# Substitutions in a minibinder against an anti-sigma factor antagonist

The target was an anti-sigma factor antagonist from an Aeromonadales bacterium.

Target sequence: MGISVNISGDKKTATIKVNGRFDFSLHNEFRKSYKDVDMTSGQYLVDLSGTDYLDSSALGMLLLLKEQADSQSCSVKLTGFTDEIKEILVIASFDKIFTLG

Starting binder: SKERREELKEEIEAQKEFVERLEKSERFKSNPRLAKLLRKIRKLVDEALEIAEDDDDDEEELEKYIKEIDSLIKELLQ

In silico complex, binder last:
């Protein structure tokens, strides 16, 4: 359970996979997964296929990742989410600032 | 501790980011009940951040704010 991160060999994709509940207990790990990533004009890929739960702090942390990605001219794609999580993301208009895949 | 308090402040800042996103959503702006609930949530976020900026060690109080804010957001999204 937890967060894993993989940076592609060309340093254009940072994949952050969330396993288990995406809640308060993971917020420090999530921030650490991208905080020191030195990437320009790339993509953060957040793989939510290992979780079926997120809370309000997790949703906020995704927005904070987006702020860093924007400063790096990087995009953020969210993938692997359940239908229930997708509904929450759409209600919050995350489809307007993230790529939902 | 100062490290723990800073971590709690960061979580409230994350909740704030999400609340600010919701405040921009037409769904919540156009529905008076949802807008009123969202204003209540924003007030709690602001109060919690003021507490976190103090030199007091209010970790337990901040944790209660975080839980209440999360509970109200879940109510808002249902």

All structures and binding effects described here were computed, and none was measured.

(1) Changing glutamate 7 to leucine, in the binder's first helix, was predicted to weaken binding. Glu7 had formed a hydrogen bond with the target's Asn28, which a leucine side chain cannot do. That bond may have mattered in the starting design, but the variant could not be placed reliably on the target, so its contacts were unknown.

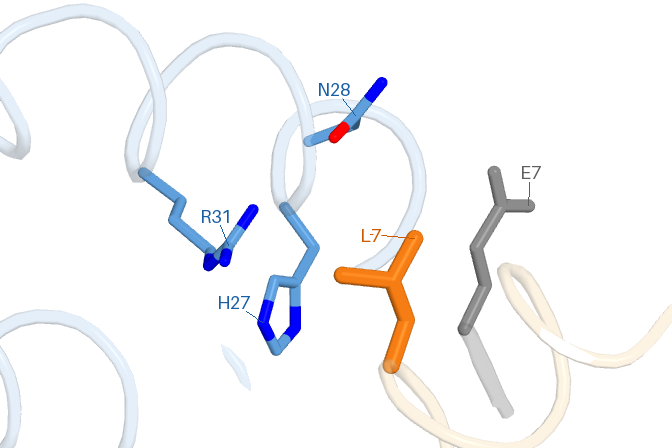
Glutamate 7 to leucine is shown near the target's His27, Asn28 and Arg31, with the old side chain in gray, the new one in orange and target residues in blue. These views use one predicted model apiece and draw its polar contacts as dashes; the discussion ignores those that don't recur across predictions.

(2) A variant combining glutamate 10 to leucine with glutamate 11 to lysine was a much poorer predicted binder than the starting design. In the first helix, Glu10 had only grazed the target's Asn28 and Arg31, whereas Glu11 had rested against Phe24 and Ser57 and hydrogen-bonded to the latter. Glu11 thus appeared to have more to lose, but the pair could not be separated, and no dependable complex emerged.

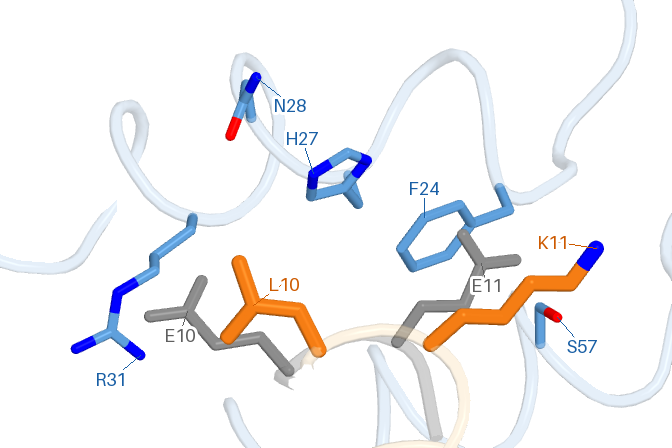
Glutamate 10 to leucine and glutamate 11 to lysine are shown with the target's Phe24, Asn28, Arg31 and Ser57.

(3) Predicted affinity decreased sharply when glutamate 11 to aspartate was paired with aspartate 70 to serine. Asp70, in the fourth helix, had hydrogen-bonded to both the side chain and the backbone of the target's Ser56. Both replacements were polar but shorter, and may have failed to reach the target's Ser56 and Ser57. The binding mode was uncertain, and neither substitution could be blamed alone.

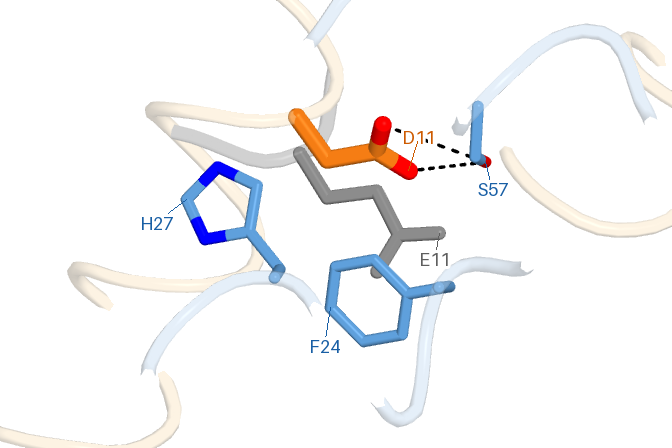
Glutamate 11 to aspartate is shown beside the target's Phe24, His27 and Ser57.

(4) Substituting leucine 77 to arginine, at the end of the fourth helix, was predicted to weaken binding greatly. Leu77 had made only light contact with the target's Ile88 and Ile91. A charged group would plausibly be unwelcome beside these hydrophobic side chains, although no reliable structure was available to show it.

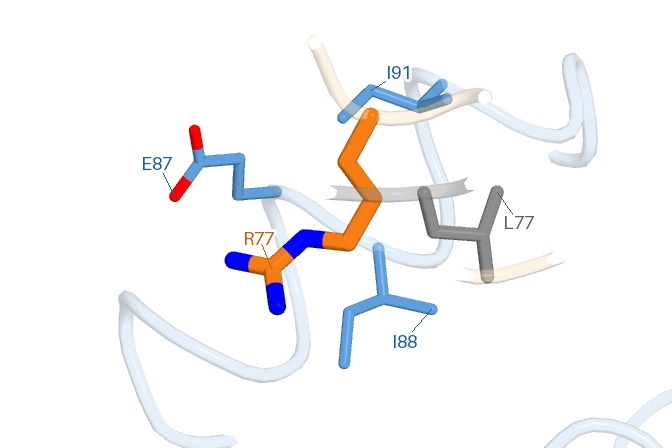
Leucine 77 to arginine is shown near the target's Glu87, Ile88 and Ile91.

(5) With leucine 77 to tyrosine, the design was a poorer predicted binder than the running best, which was still the starting sequence. Its placement was again unresolved. Tyrosine carries no charge, so the two results together suggested that the surface around the target's Ile88 and Ile91 suited a compact aliphatic residue better than a larger one with a polar tip.

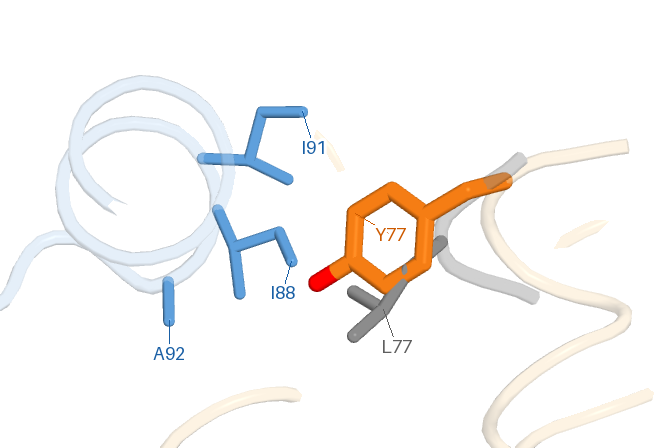
Leucine 77 to tyrosine is shown with the target's Ile88, Ile91 and Ala92, the variant being overlaid on the earlier design's pose.

(6) Glutamate 11 to tyrosine, together with alanine 14 to serine, produced a large decrease in predicted affinity. Ala14, a turn further along the first helix, had lain against the target's Gly60. The variant put a hydroxyl at that close contact and removed the carboxylate that had bonded to the target's Ser57. Either could have been costly, and the model settled on no clear arrangement.

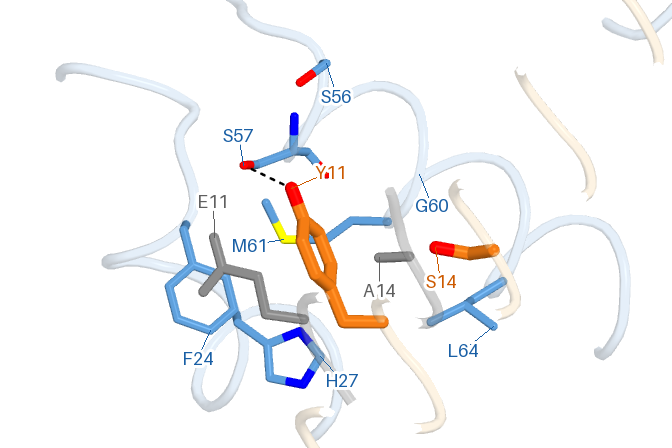
Glutamate 11 to tyrosine and alanine 14 to serine are shown with the target's Phe24, Ser57, Gly60 and Met61.

(7) On its own, glutamate 11 to arginine was predicted to weaken binding. Glu11 had sat near the like charge of the target's Asp55, so a positive residue might have been expected to help. The variant had no trustworthy pose, but the result implied that glutamate's fit against the target's Phe24 and Ser57 outweighed any benefit of reversing the charge.

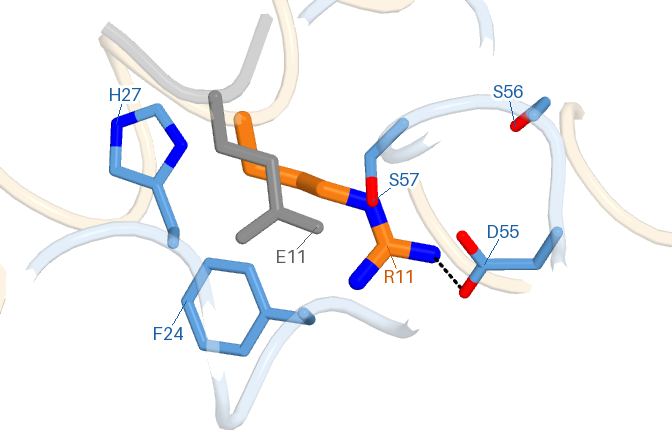
Glutamate 11 to arginine is shown near the target's Phe24, Asp55 and Ser57.

(8) Predicted affinity also decreased with glutamate 11 to phenylalanine. An aromatic ring could in principle have stacked with the target's Phe24, but it could not keep the hydrogen bond to Ser57, and no convincing complex was obtained. The replacements at this position suggested a need for glutamate's particular combination of length and hydrogen-bond acceptor.

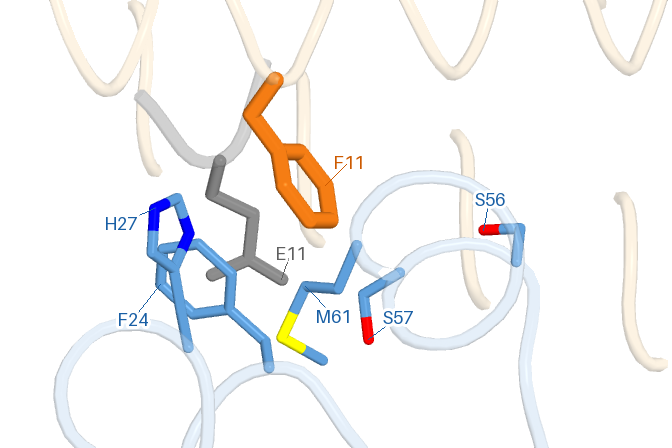
Glutamate 11 to phenylalanine is shown with the target's Phe24, His27, Ser57 and Met61.

(9) Changing alanine 14 to leucine gave a much better predicted binder. Where alanine had reached only the target's Gly60, leucine also met Phe24, His27, Ser57, Met61 and Leu64. It apparently filled a largely hydrophobic hollow that a methyl group had left vacant. Elsewhere, the binder's Glu10 came against the target's Phe24, and its Leu77 settled against Ile91 and Ala92. This variant became the running best.

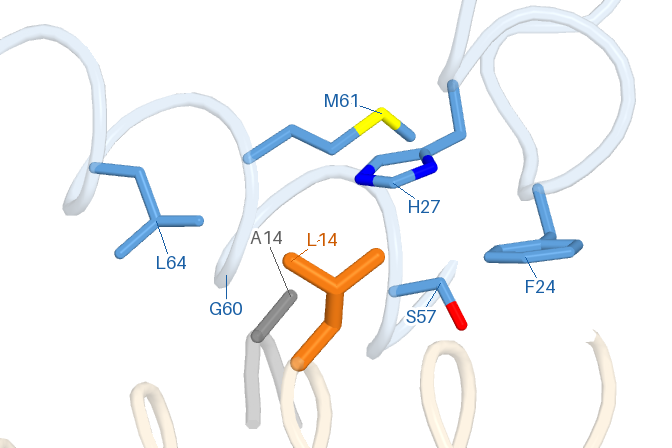
Alanine 14 to leucine is shown among the target's Phe24, His27, Ser57, Gly60, Met61 and Leu64.

(10) Aspartate 70 to phenylalanine, made in the Leu14 design, was predicted to weaken binding severely. The substitution removed a negative charge near the target's Asp55, but also the group that had hydrogen-bonded to the side chain and backbone of Ser56. Those bonds probably mattered more than the repulsion, though the variant's position on the target could not be established.

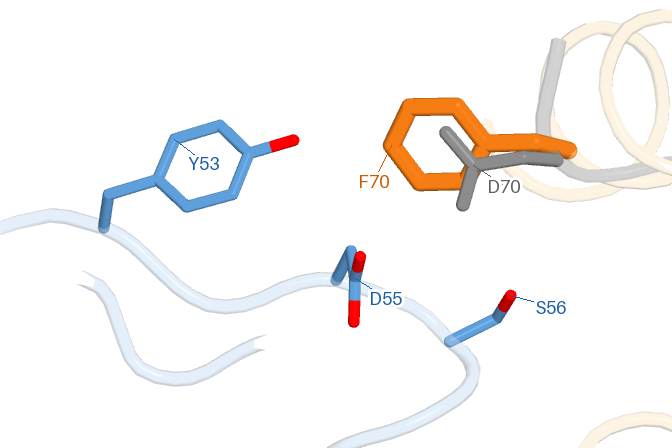
Aspartate 70 to phenylalanine is shown beside the target's Tyr53, Asp55 and Ser56.

(11) The glutamine 15 to methionine variant was a poorer predicted binder than the running best. Gln15, in the first helix, had hydrogen-bonded to the target's Ser56, while methionine merely brushed Ser56 and Ser57. The binder's Phe18 gained contact with Ser56 but lost Leu63, its Asp70 lost the bond to the Ser56 backbone, and its Glu11 no longer lay near Asp55. The glutamine amide therefore seemed to help hold the surrounding interface in register.

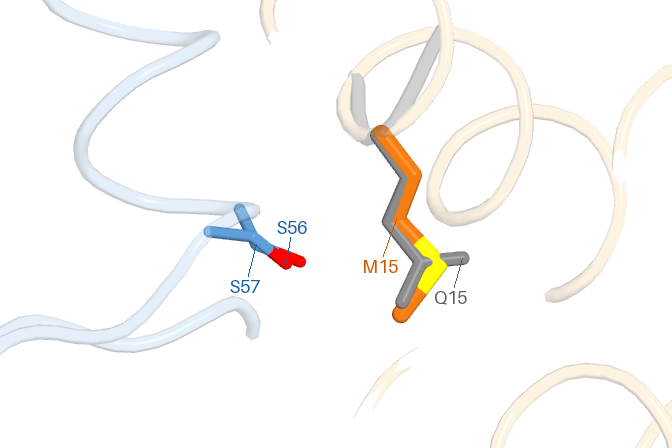
Glutamine 15 to methionine is shown with the target's Ser56 and Ser57.

(12) Leucine 14 to tyrosine decreased predicted affinity. Tyrosine retained contact with the target's Phe24, His27, Ser57, Met61 and Leu64 and added a hydrogen bond to Arg31, but no longer touched Gly60. The contacts alone did not clearly explain the decrease. A rigid ring may simply have fitted the hollow less well than a branched aliphatic side chain.

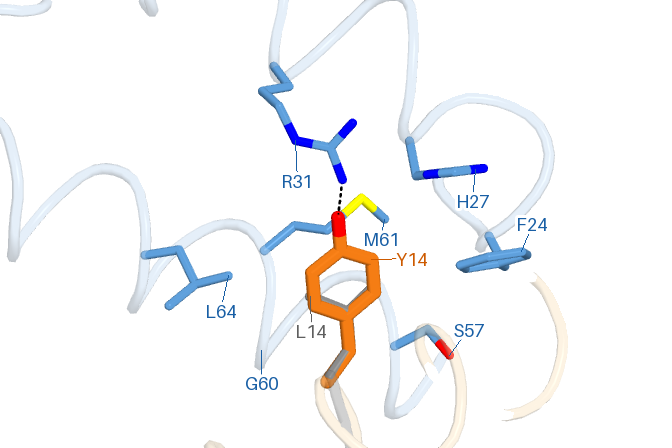
Leucine 14 to tyrosine is shown with the target's Phe24, His27, Arg31, Gly60, Met61 and Leu64.

(13) Serine 25 to leucine and lysine 74 to glutamine were together predicted to strengthen binding. In a binder loop, Leu25 lay against the target's Ser93, to which Ser25 had hydrogen-bonded. In the fourth helix, Gln74 gave up the lysine's hydrogen bond to the target's Tyr53 and found no stable partner. The binder's Arg21 gained contact with Phe94 and a hydrogen bond to the Ala92 backbone, while its Arg27 lost contact with Ile91. Closer seating around the target's residues 92 to 94 may have explained the gain, but neither substitution was tested alone. Both were carried forward in the running best.

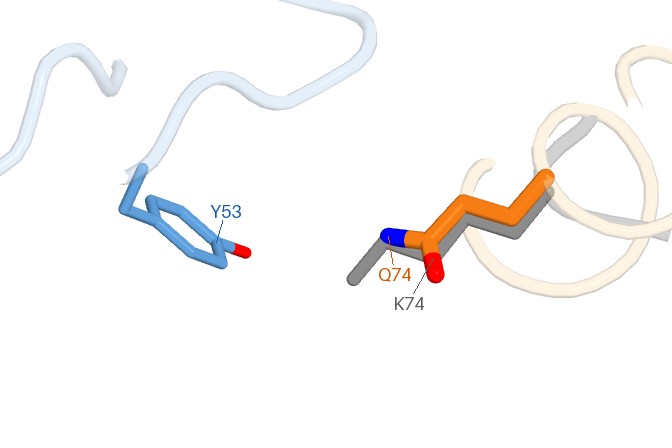
Lysine 74 to glutamine is shown near the target's Tyr53.

(14) Combining glutamate 7 to lysine with leucine 77 to isoleucine yielded a poorer predicted binder. Residue 7, which in the running best lay against the target's Phe24, kept that contact as lysine. Ile77 still touched the target's Ile91 but exchanged Ala92 for Ile88. Either the charge reversal or the altered branching could have been responsible.

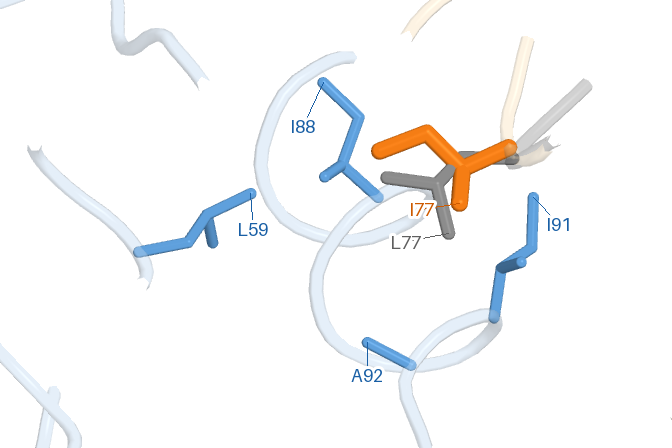
Leucine 77 to isoleucine is shown with the target's Leu59, Ile88, Ile91 and Ala92.

(15) Glutamate 7 to methionine left predicted affinity essentially unchanged, and the running best was retained. Both side chains rested against the target's Phe24. Glu7 no longer made the hydrogen bond to the target's Asn28 seen in the starting design, which might explain why a nonpolar residue was tolerated here when leucine had not been earlier.

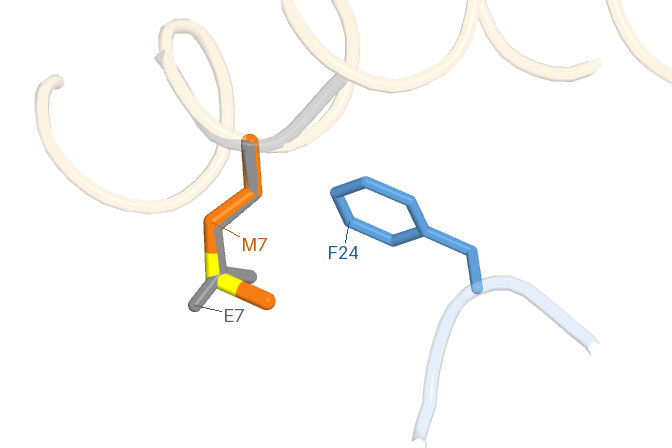
Glutamate 7 to methionine is shown beside the target's Phe24.

(16) Predicted affinity increased with arginine 21 to histidine, near the end of the first helix. Histidine preserved the contacts with the target's Leu63 and Phe94 and the hydrogen bond to the Ala92 backbone, but lost the contact with Ile97 and the bond to the Ser93 backbone. These losses did not account for an improvement. Possibly a compact, mostly neutral ring suited the hydrophobic patch better than a long, charged side chain. His21 was kept in the running best.

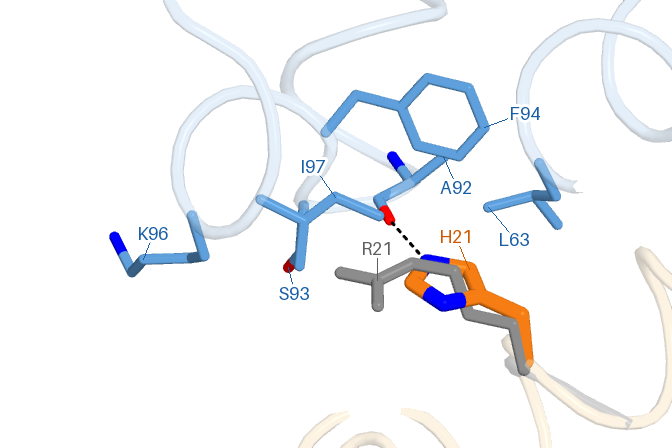
Arginine 21 to histidine is shown with the target's Leu63, Ala92, Ser93, Phe94 and Ile97.

(17) A variant with glutamate 7 to alanine and leucine 25 to isoleucine was about as good a predicted binder as the running best, and did not replace it. Ala7 still touched the target's Phe24, and Ile25 met Ala92 and Ser93 as leucine had. Unless the two effects cancelled, both positions tolerated some variation in side chain.

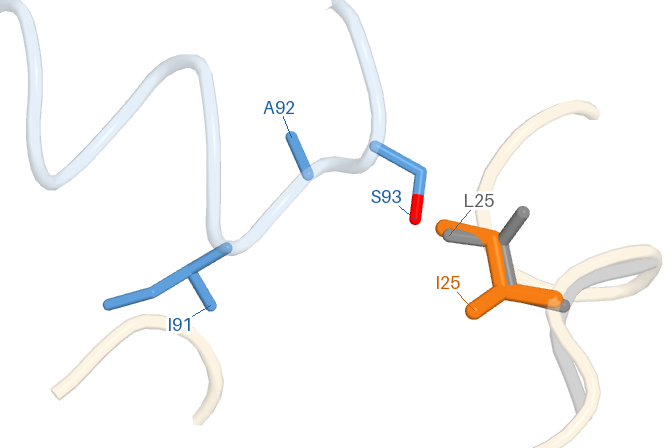
Leucine 25 to isoleucine is shown near the target's Ile91, Ala92 and Ser93.

The best design overall was variant 16, which carried alanine 14 to leucine, arginine 21 to histidine, serine 25 to leucine and lysine 74 to glutamine. It was a much better predicted binder than the starting design, and its interface was modelled with confidence.

Final binder: SKERREELKEEIELQKEFVEHLEKLERFKSNPRLAKLLRKIRKLVDEALEIAEDDDDDEEELEKYIKEIDSLIQELLQ

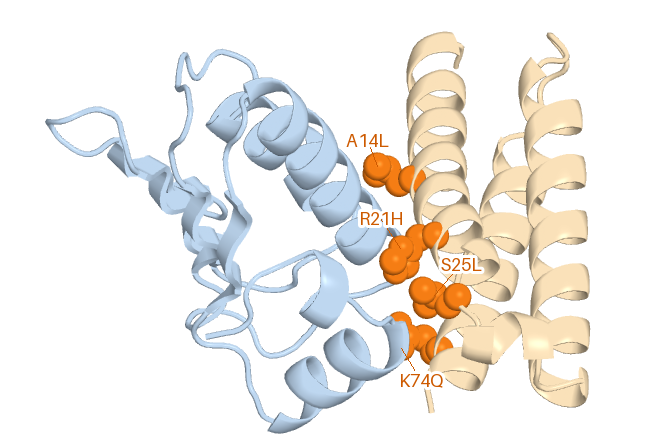
The final complex is shown with the target in pale blue, the binder in pale orange and the side chains that differ from the start as orange spheres.

Taken together, the predictions favored hydrophobic packing on either side of a polar center. Binder position 14 was best served by leucine, rather than alanine or tyrosine, in the hollow lined by the target's Phe24, His27, Met61 and Leu64. The binder's Phe18, which was never varied, covered the target's Leu59, Leu63, Ala92 and Phe94. Beside it, the predictions preferred histidine to arginine at position 21, accepted leucine or isoleucine at 25, and favored leucine at 77 against the target's Ile91.

At the center, the predictions favored keeping the binder's Glu11, Gln15 and Asp70 as hydrogen-bond partners for the target's Ser56 and Ser57, even though both acids lay near Asp55. Position 7 was more permissive in the improved designs, and the hydrogen bond from position 74 appeared dispensable. The changes to avoid were nonpolar replacements for those central polar residues, charge reversal at position 11, and charged or bulky side chains at position 77.